# Reading a nanobody interface against a DUF493 protein

The target is a DUF493 domain-containing protein from Ignavibacteria, possibly just one domain of it.

Target sequence: MILGENEKRPQIEYPCEWSYRIIGDDIKKMVEAVEDAVKDLQYDLQASNISDKGNYFSISLKVFVENEVIRDIIYEKIKSHKNVKMVF

Starting nanobody: QVQLVESGGGLVQAGGSLRLSCAASGYTSSIKIIGWFRQAPGKEREGVAAMVSSLGMTLYADSVKGRFTISRDKGKNTVYLQMDSLKPEDTATYYCAASTGFGWSPEDAQWGQGTQVTVSS

Predicted complex (target, then binder):
Amino acid sequence: MILGENEKRPQIEYPCEWSYRIIGDDIKKMVEAVEDAVKDLQYDLQASNISDKGNYFSISLKVFVENEVIRDIIYEKIKSHKNVKMVF
Amino acid sequence: QVQLVESGGGLVQAGGSLRLSCAASGYTSSIKIIGWFRQAPGKEREGVAAMVSSLGMTLYADSVKGRFTISRDKGKNTVYLQMDSLKPEDTATYYCAASTGFGWSPEDAQWGQGTQVTVSS
């Protein structure tokens, strides 16, 4: 995300807690995908909602990330699973 | 192969409470997920709450979190939905549902007949 051209971009101070929301159609495979992506890290995983139409699940993941590279690697690992439809 | 029978619906004033029951029978050892859906007239069916026993998880829709609680009788195949602080927008037919998979695909899911909940303002 790029802020306004005349404003200083806010710096994210690491390590920090980062949040992801994961949407998918198989709760077991979704949990497996998240735990594989964040094993050995400090995290909190809660299945927070059944998505609209009852076809999907939502998982709320909070994880302490050491830097932006790790944050982005976690995103890509989770997004790559076929039972994961969206990651925010 | 699984039969689901809901009970406990009715008419209640806003702010009130109801407890729904779902008795499951038949081949219940195959159930991976059991929970509740609801459908209001003119709207699509939506998930309300579910239990995934093998994962030790309970799930809720955002609109009911903190107000509704799903639970189960230990040693029995009865699942409950405790509904507190009811609002008129909670008015719907509530369905118990069970799945033999870890999702709600039509091939895996079984549905009860539904019980009406009406919340008056």

Residues are numbered sequentially along each chain, without an antibody numbering scheme. The structures and binding effects described here, however plausible, are computed rather than measured.

The nanobody's CDR2 lies against target helix residues Ile27, Lys28 and Val31 and strand residues Ala47 and Phe57. CDR1 and CDR3 also meet target Phe57. In the framework, Tyr60 forms backbone hydrogen bonds with target Asn49 and Ile50, and Glu44 makes a salt bridge with target Lys53.

Each mutant is built on and compared with the template, the best design so far. All replacements are in the binder.

## Mutant 1

Q: Binder Met57 touches target Ile27, Val31 and Ala47. In CDR3, Phe102 rests against target Ile27 and Lys28, and Gly103 grazes target Asp25 and Phe57. What would you anticipate from M57V, F102N and G103V?

A: A large predicted decline, with no reliable pose. Shortening one hydrophobic side chain and making another polar may leave target Ile27 poorly covered.

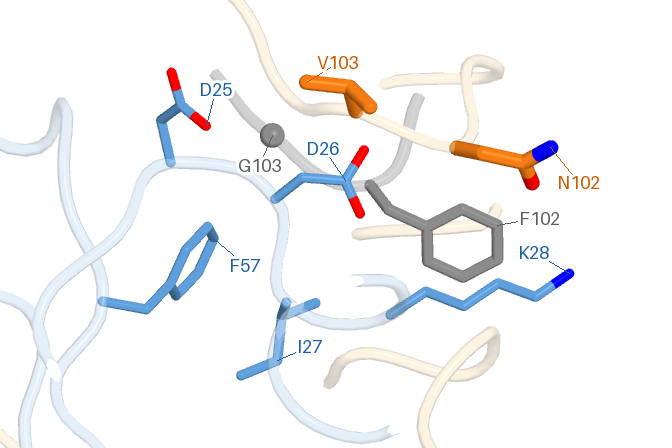
F102N and G103V overlaid on the template's pose near target Asp25, Ile27 and Lys28, with old side chains gray, new ones orange and target residues blue. Each close-up shows one of several predicted models, with close polar atoms joined by dashes; some don't hold up in repeat predictions, and the text doesn't count them.

## Mutant 2

Q: Binder Leu59 lies against target Ala47 and Phe57. True or false: L59Y, with M57D and G103M, would boost predicted affinity.

A: False; it falls sharply, and the binder cannot be placed with confidence. Aspartate probably suits methionine's nonpolar surroundings poorly, though the other replacements may contribute.

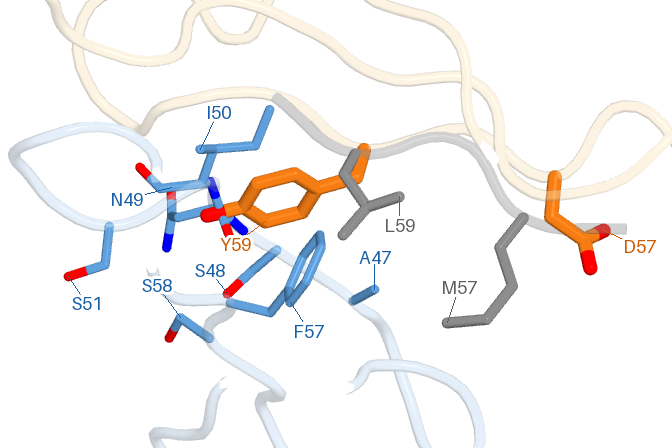
L59Y and M57D overlaid on the template's pose near target Ala47, Ile50 and Phe57.

## Mutant 3

Q: Binder Val52, like Phe102, touches target Ile27. True or false: V52W, L59V and F102W change predicted binding very little.

A: False; it deteriorates greatly, leaving no trustworthy pose. Two tryptophans may crowd target Ile27, while the shorter Val59 could lose contact with the strands.

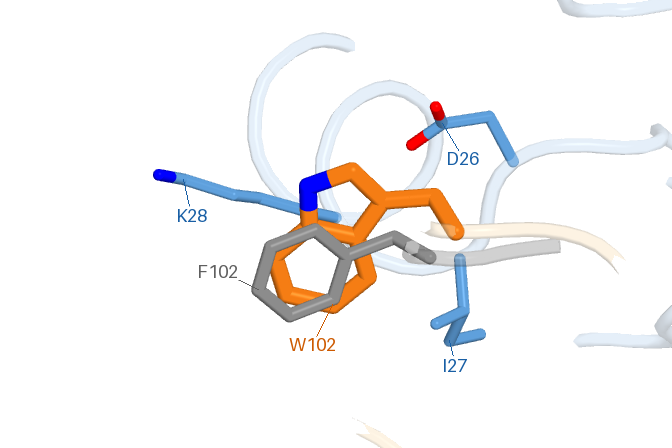
F102W overlaid on the template's pose near target Asp26, Ile27 and Lys28.

## Mutant 4

Q: Ala50 in CDR2 just brushes target Ile50. What happens to binding with A50V, F102R and G103M?

A: It likely drops steeply, and the pose becomes uncertain. One possible cause is that arginine trades a ring for a positive charge near target Lys28.

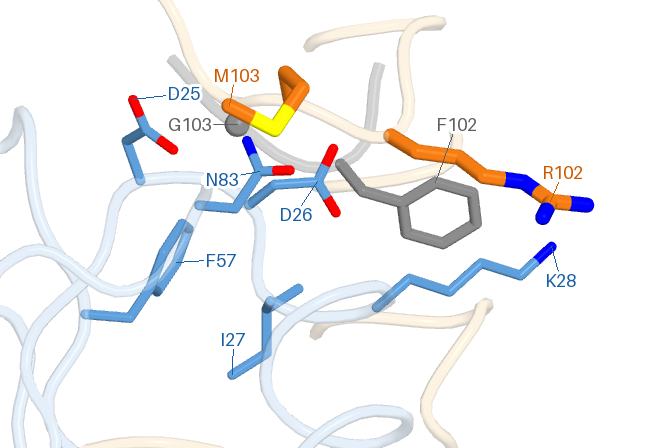
F102R and G103M overlaid on the template's pose near target Asp25, Ile27 and Lys28.

## Mutant 5

Q: Trp104 in CDR3 leans on target Phe57. Would you expect F102Y with W104F to keep, gain or lose binding?

A: It is likely to lose binding. Tyr102 retains its predecessor's contacts, including a backbone hydrogen bond to target Ile27. Phe104 meets target Ile50 and Phe57, and the framework gains contacts with target Asn49 and Asp52. These contacts do not explain the loss.

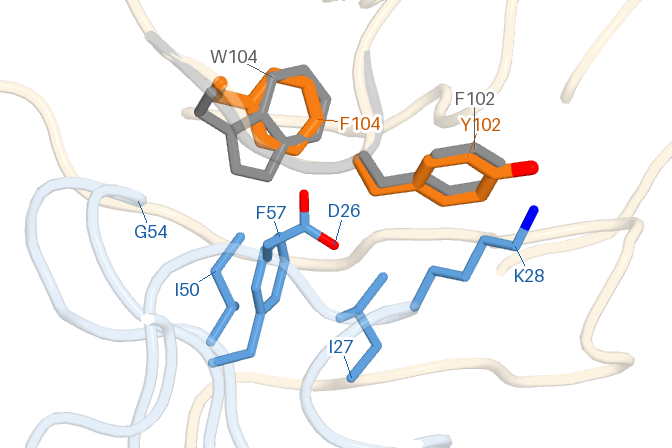
F102Y and W104F with target Ile27, Lys28, Ile50 and Phe57.

## Mutant 6

Q: Leu55 in CDR2 covers target Ile27 and Lys28. If you tried L55I, F102M and W104K, what would you anticipate?

A: A severe predicted decline, without a dependable pose. Removing both CDR3 aromatics may cost too much packing against target Ile27 and Phe57.

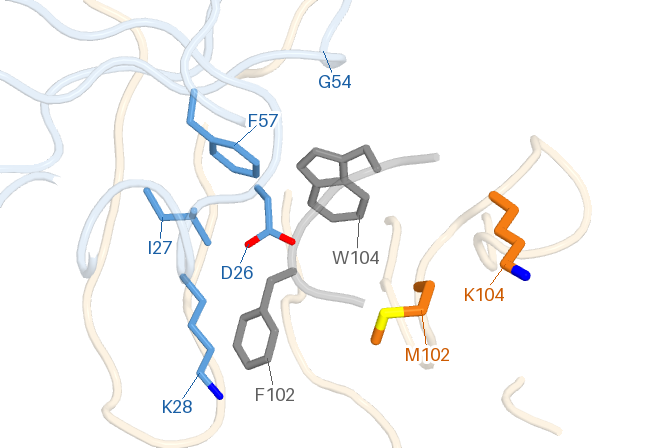
F102M and W104K overlaid on the template's pose near target Ile27, Lys28 and Phe57.

## Mutant 7

Q: Binder Leu55, Met57 and Phe102 all touch target Ile27. True or false: L55Y, M57F and F102Y would raise predicted affinity.

A: True, and this mutant becomes the template. Tyr55 lies against target Lys28 and Val31. Binder Phe57 keeps methionine's partners and adds target Ile59, while Tyr102 preserves the earlier contacts. Binder Gly47 gains a backbone hydrogen bond to target Asp52. The rings plausibly fill the surface between helix and strand better, though none can be credited alone.

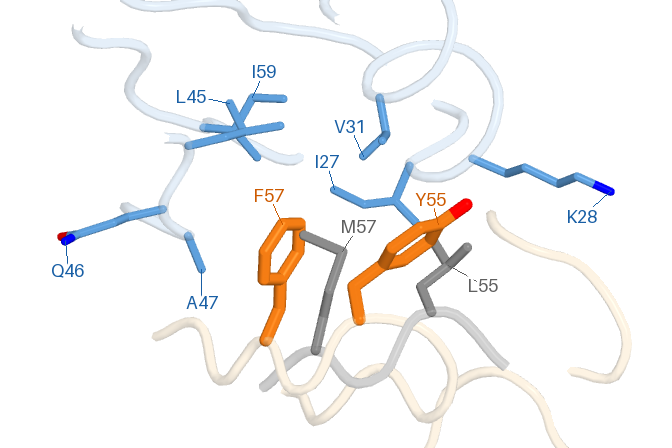
M57F and L55Y with target Ile27, Lys28, Val31, Ala47 and Ile59.

## Mutant 8

Q: Ile33 in CDR1 contacts target Phe57, Val52 contacts target Ile27, and Ala50 now has no steady partner. True or false: I33N, A50P and V52H barely alter predicted binding.

A: False; it is much weaker, and no convincing pose emerges. Two nonpolar contacts turn polar, and proline may distort the binder's strand.

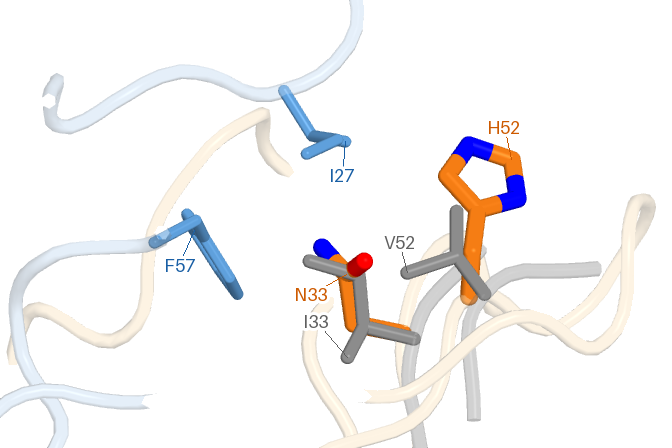
V52H and I33N overlaid on the template's pose near target Ile27 and Phe57.

## Mutant 9

Q: Binder Tyr55 and Phe57 flank target Val31. What happens to binding with Y55F and F57K?

A: It likely falls a long way, with the binder's placement unresolved. Burying lysine's charge among hydrophobic residues seems a likelier cause than losing a hydroxyl.

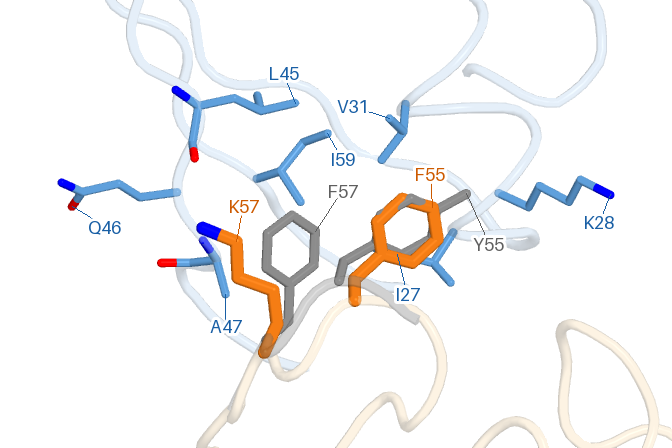
F57K and Y55F overlaid on the template's pose near target Ile27, Val31 and Ile59.

## Mutant 10

Q: Binder Tyr55 touches target Lys28 and Val31, Thr58 skims target Ala47, and Thr100 has no regular partner. Should Y55L, T58L and T100F keep, gain or lose binding?

A: A loss is predicted. Leu55 meets only target Ile27, while Leu58 and Phe100 make no lasting contact. Giving up tyrosine's reach along the helix is a plausible reason.

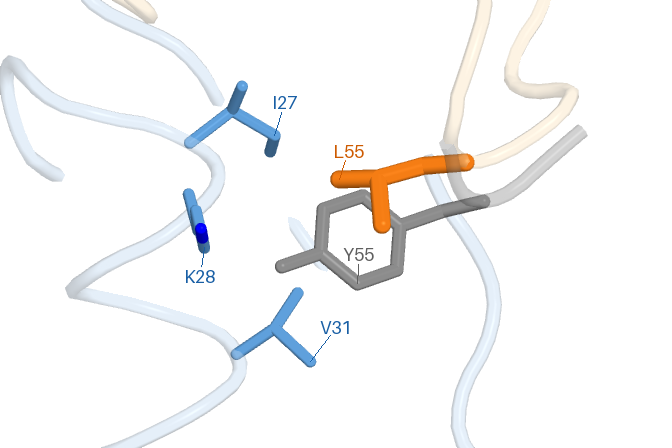
Y55L with target Ile27, Lys28 and Val31.

## Mutant 11

Q: Binder Thr58 and Gly103 touch the target only lightly. What would you anticipate from T58L with G103T?

A: A predicted improvement, and both enter the template. Leu58 still only skims target Ala47, but Thr103 settles against target Asp26, and Trp104 adds target Gly54. A small side chain replacing glycine may steady CDR3, although its effect is not isolated.

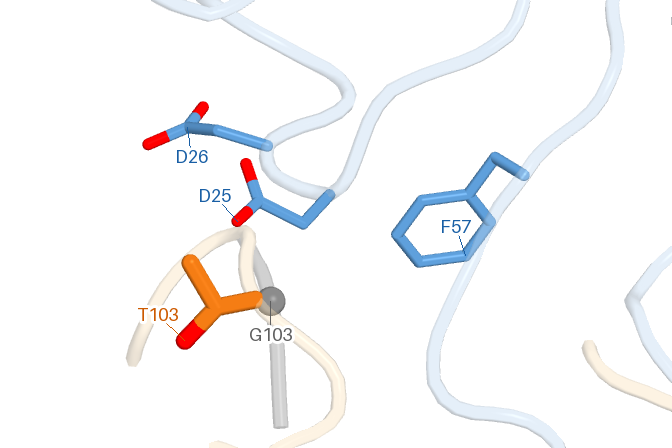
G103T with target Asp25, Asp26 and Phe57.

## Mutant 12

Q: Binder Trp104 now touches target Gly54 and Phe57, while Pro106 has no steady contact. True or false: W104F with P106Q would boost predicted affinity.

A: False; it goes down. Phe104 exchanges target Gly54 for Ile50, Gln106 only grazes target Lys53, and Tyr55 adds target Ile27. These shifts offer no clear explanation.

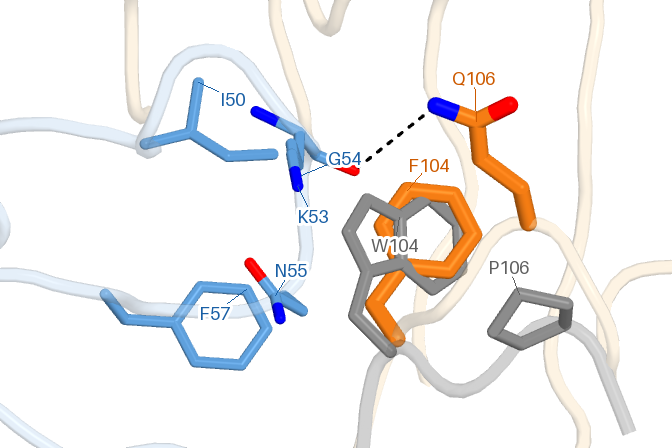
W104F and P106Q with target Ile50, Lys53, Gly54 and Phe57.

## Mutant 13

Q: Binder Ile33 meets target Phe57, and the binder's own Phe57 sits among target Ile27, Val31, Leu45, Ala47 and Ile59. True or false: I33F with F57Y leaves predicted binding about level.

A: False; it worsens drastically, and no pose is credible. The hydrophobic patch may not accommodate a hydroxyl, or Phe33 may be too bulky.

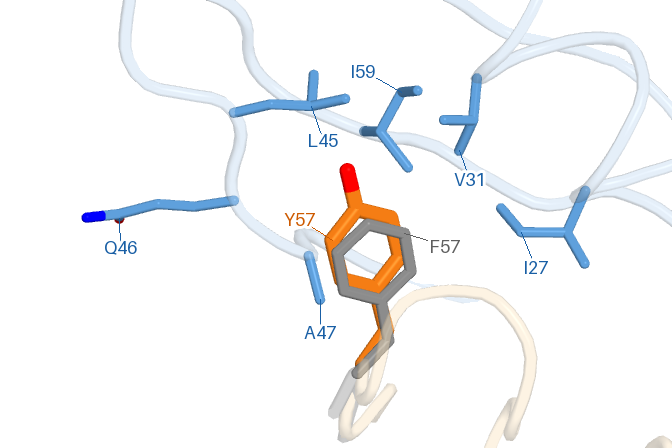
F57Y overlaid on the template's pose near target Ile27, Val31, Leu45 and Ile59.

## Mutant 14

Q: Ala109 in CDR3 has no steady target contact. What happens to binding when A109L accompanies W104F and P106Q?

A: It likely goes up, and all three join the template. Phe104 rests on target Phe57, and Gln106 hydrogen-bonds to the backbone of target Lys53. Only A109L separates this from mutant 12, so it makes the difference in this setting. Leu109 has no steady target contact either, and perhaps acts by shaping the loop.

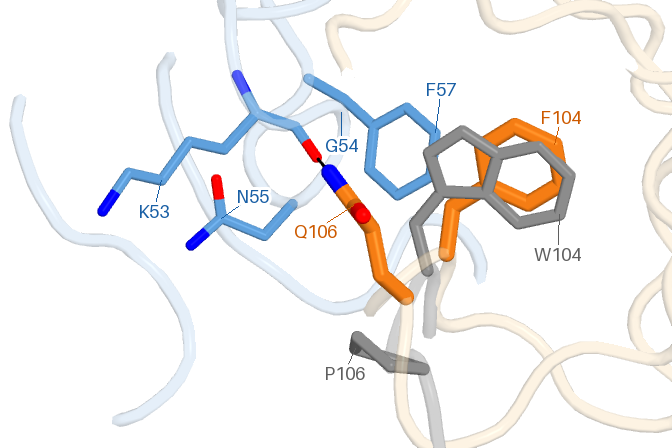
W104F and P106Q with target Lys53, Gly54 and Phe57.

## Mutant 15

Q: Binder Lys32, Ser53 and Asp108, one in each CDR, lack steady target contacts. Would K32N, S53P and D108K keep, gain or lose binding?

A: They are predicted to keep it about the same, and the template stays. The new residues do not engage the target either, which probably explains the tolerance.

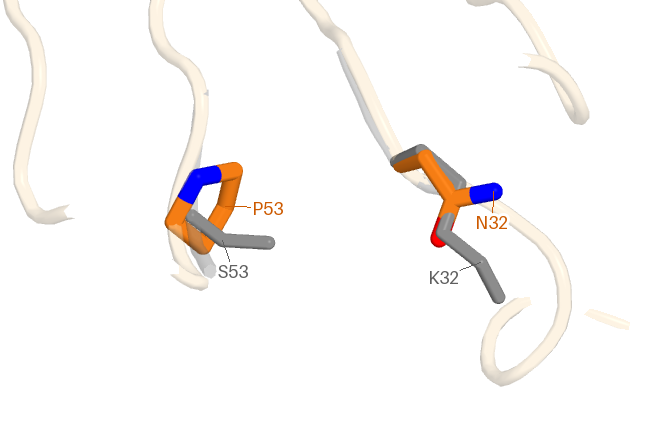
K32N and S53P, with no target residue near enough to draw.

## Mutant 16

Q: Binder Tyr55 covers target Lys28 and Val31, Leu58 brushes target Ala47 and Ser48, and Phe104 meets target Phe57. What would you anticipate from Y55N, L58F and F104Y?

A: A large predicted decline. Asn55 scarcely reaches target Val31, Phe58 grazes target Ala47, and Tyr104 touches target Gly54 and Phe57. Lost helix coverage is the likeliest cause, echoing mutant 10.

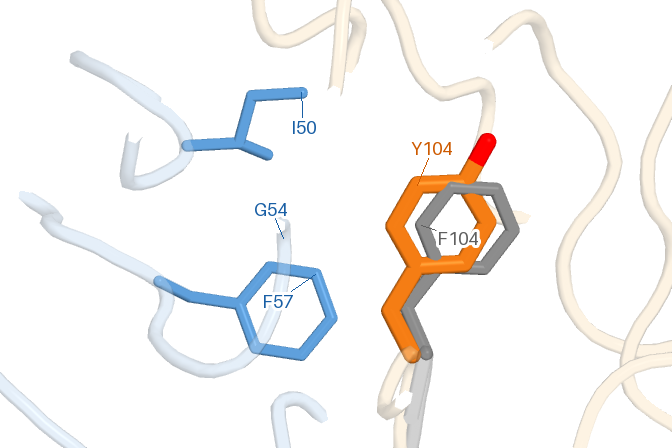
F104Y with target Ile50, Gly54 and Phe57.

## Mutant 17

Q: Binder Ile33 contacts target Phe57, while Tyr55 and Tyr102 both touch target Lys28. True or false: I33W, Y55F and Y102I would strengthen predicted binding.

A: False; it drops heavily, with no reliable placement. Tryptophan may overcrowd position 33, and isoleucine may not substitute for the ring at 102.

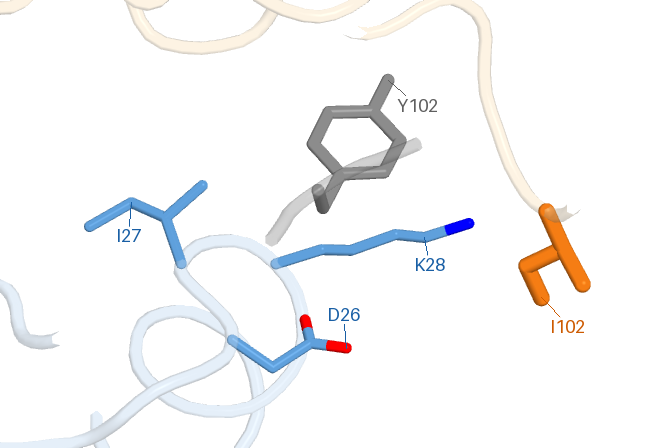
Y102I overlaid on the template's pose near target Asp26, Ile27 and Lys28.

## What this target wants

The best design is mutant 14, carrying L55Y, M57F, T58L, F102Y, G103T, W104F, P106Q and A109L. Its modelled interface is confident, and it is predicted to bind far better than the start.

Final sequence: QVQLVESGGGLVQAGGSLRLSCAASGYTSSIKIIGWFRQAPGKEREGVAAMVSSYGFLLYADSVKGRFTISRDKGKNTVYLQMDSLKPEDTATYYCAASTGYTFSQEDLQWGQGTQVTVSS

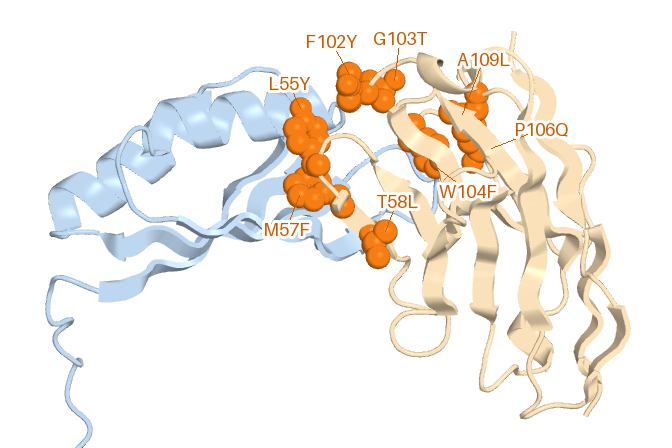
The final complex, with the target pale blue, the binder pale orange and side chains that differ from the start as orange spheres.

The predictions favor aromatic coverage of the target's helix and neighboring strand: binder Tyr55 against target Lys28 and Val31, binder Phe57 in the hydrophobic patch around target Ile27, and tyrosine or phenylalanine at binder 102. They also favor keeping the aliphatic binder residues Ile33, Val52 and Leu59, and a ring at 104 against target Phe57. Phenylalanine there comes out ahead only alongside Gln106 and Leu109.

Polar contacts complete the modelled interface. Framework residues Gly47, Tyr60, Asp62 and Lys65 hydrogen-bond along the target from Ser48 to Asp52. Binder Glu44 and Gln106 engage target Lys53, and Thr103 rests against target Asp26.

The predictions disfavor charged or polar groups at binder 57, smaller non-aromatic residues at 55, non-aromatic residues or tryptophan at 102, and bulky or polar residues at 33 and 52. These replacements all come in combinations, so each warning is an inference.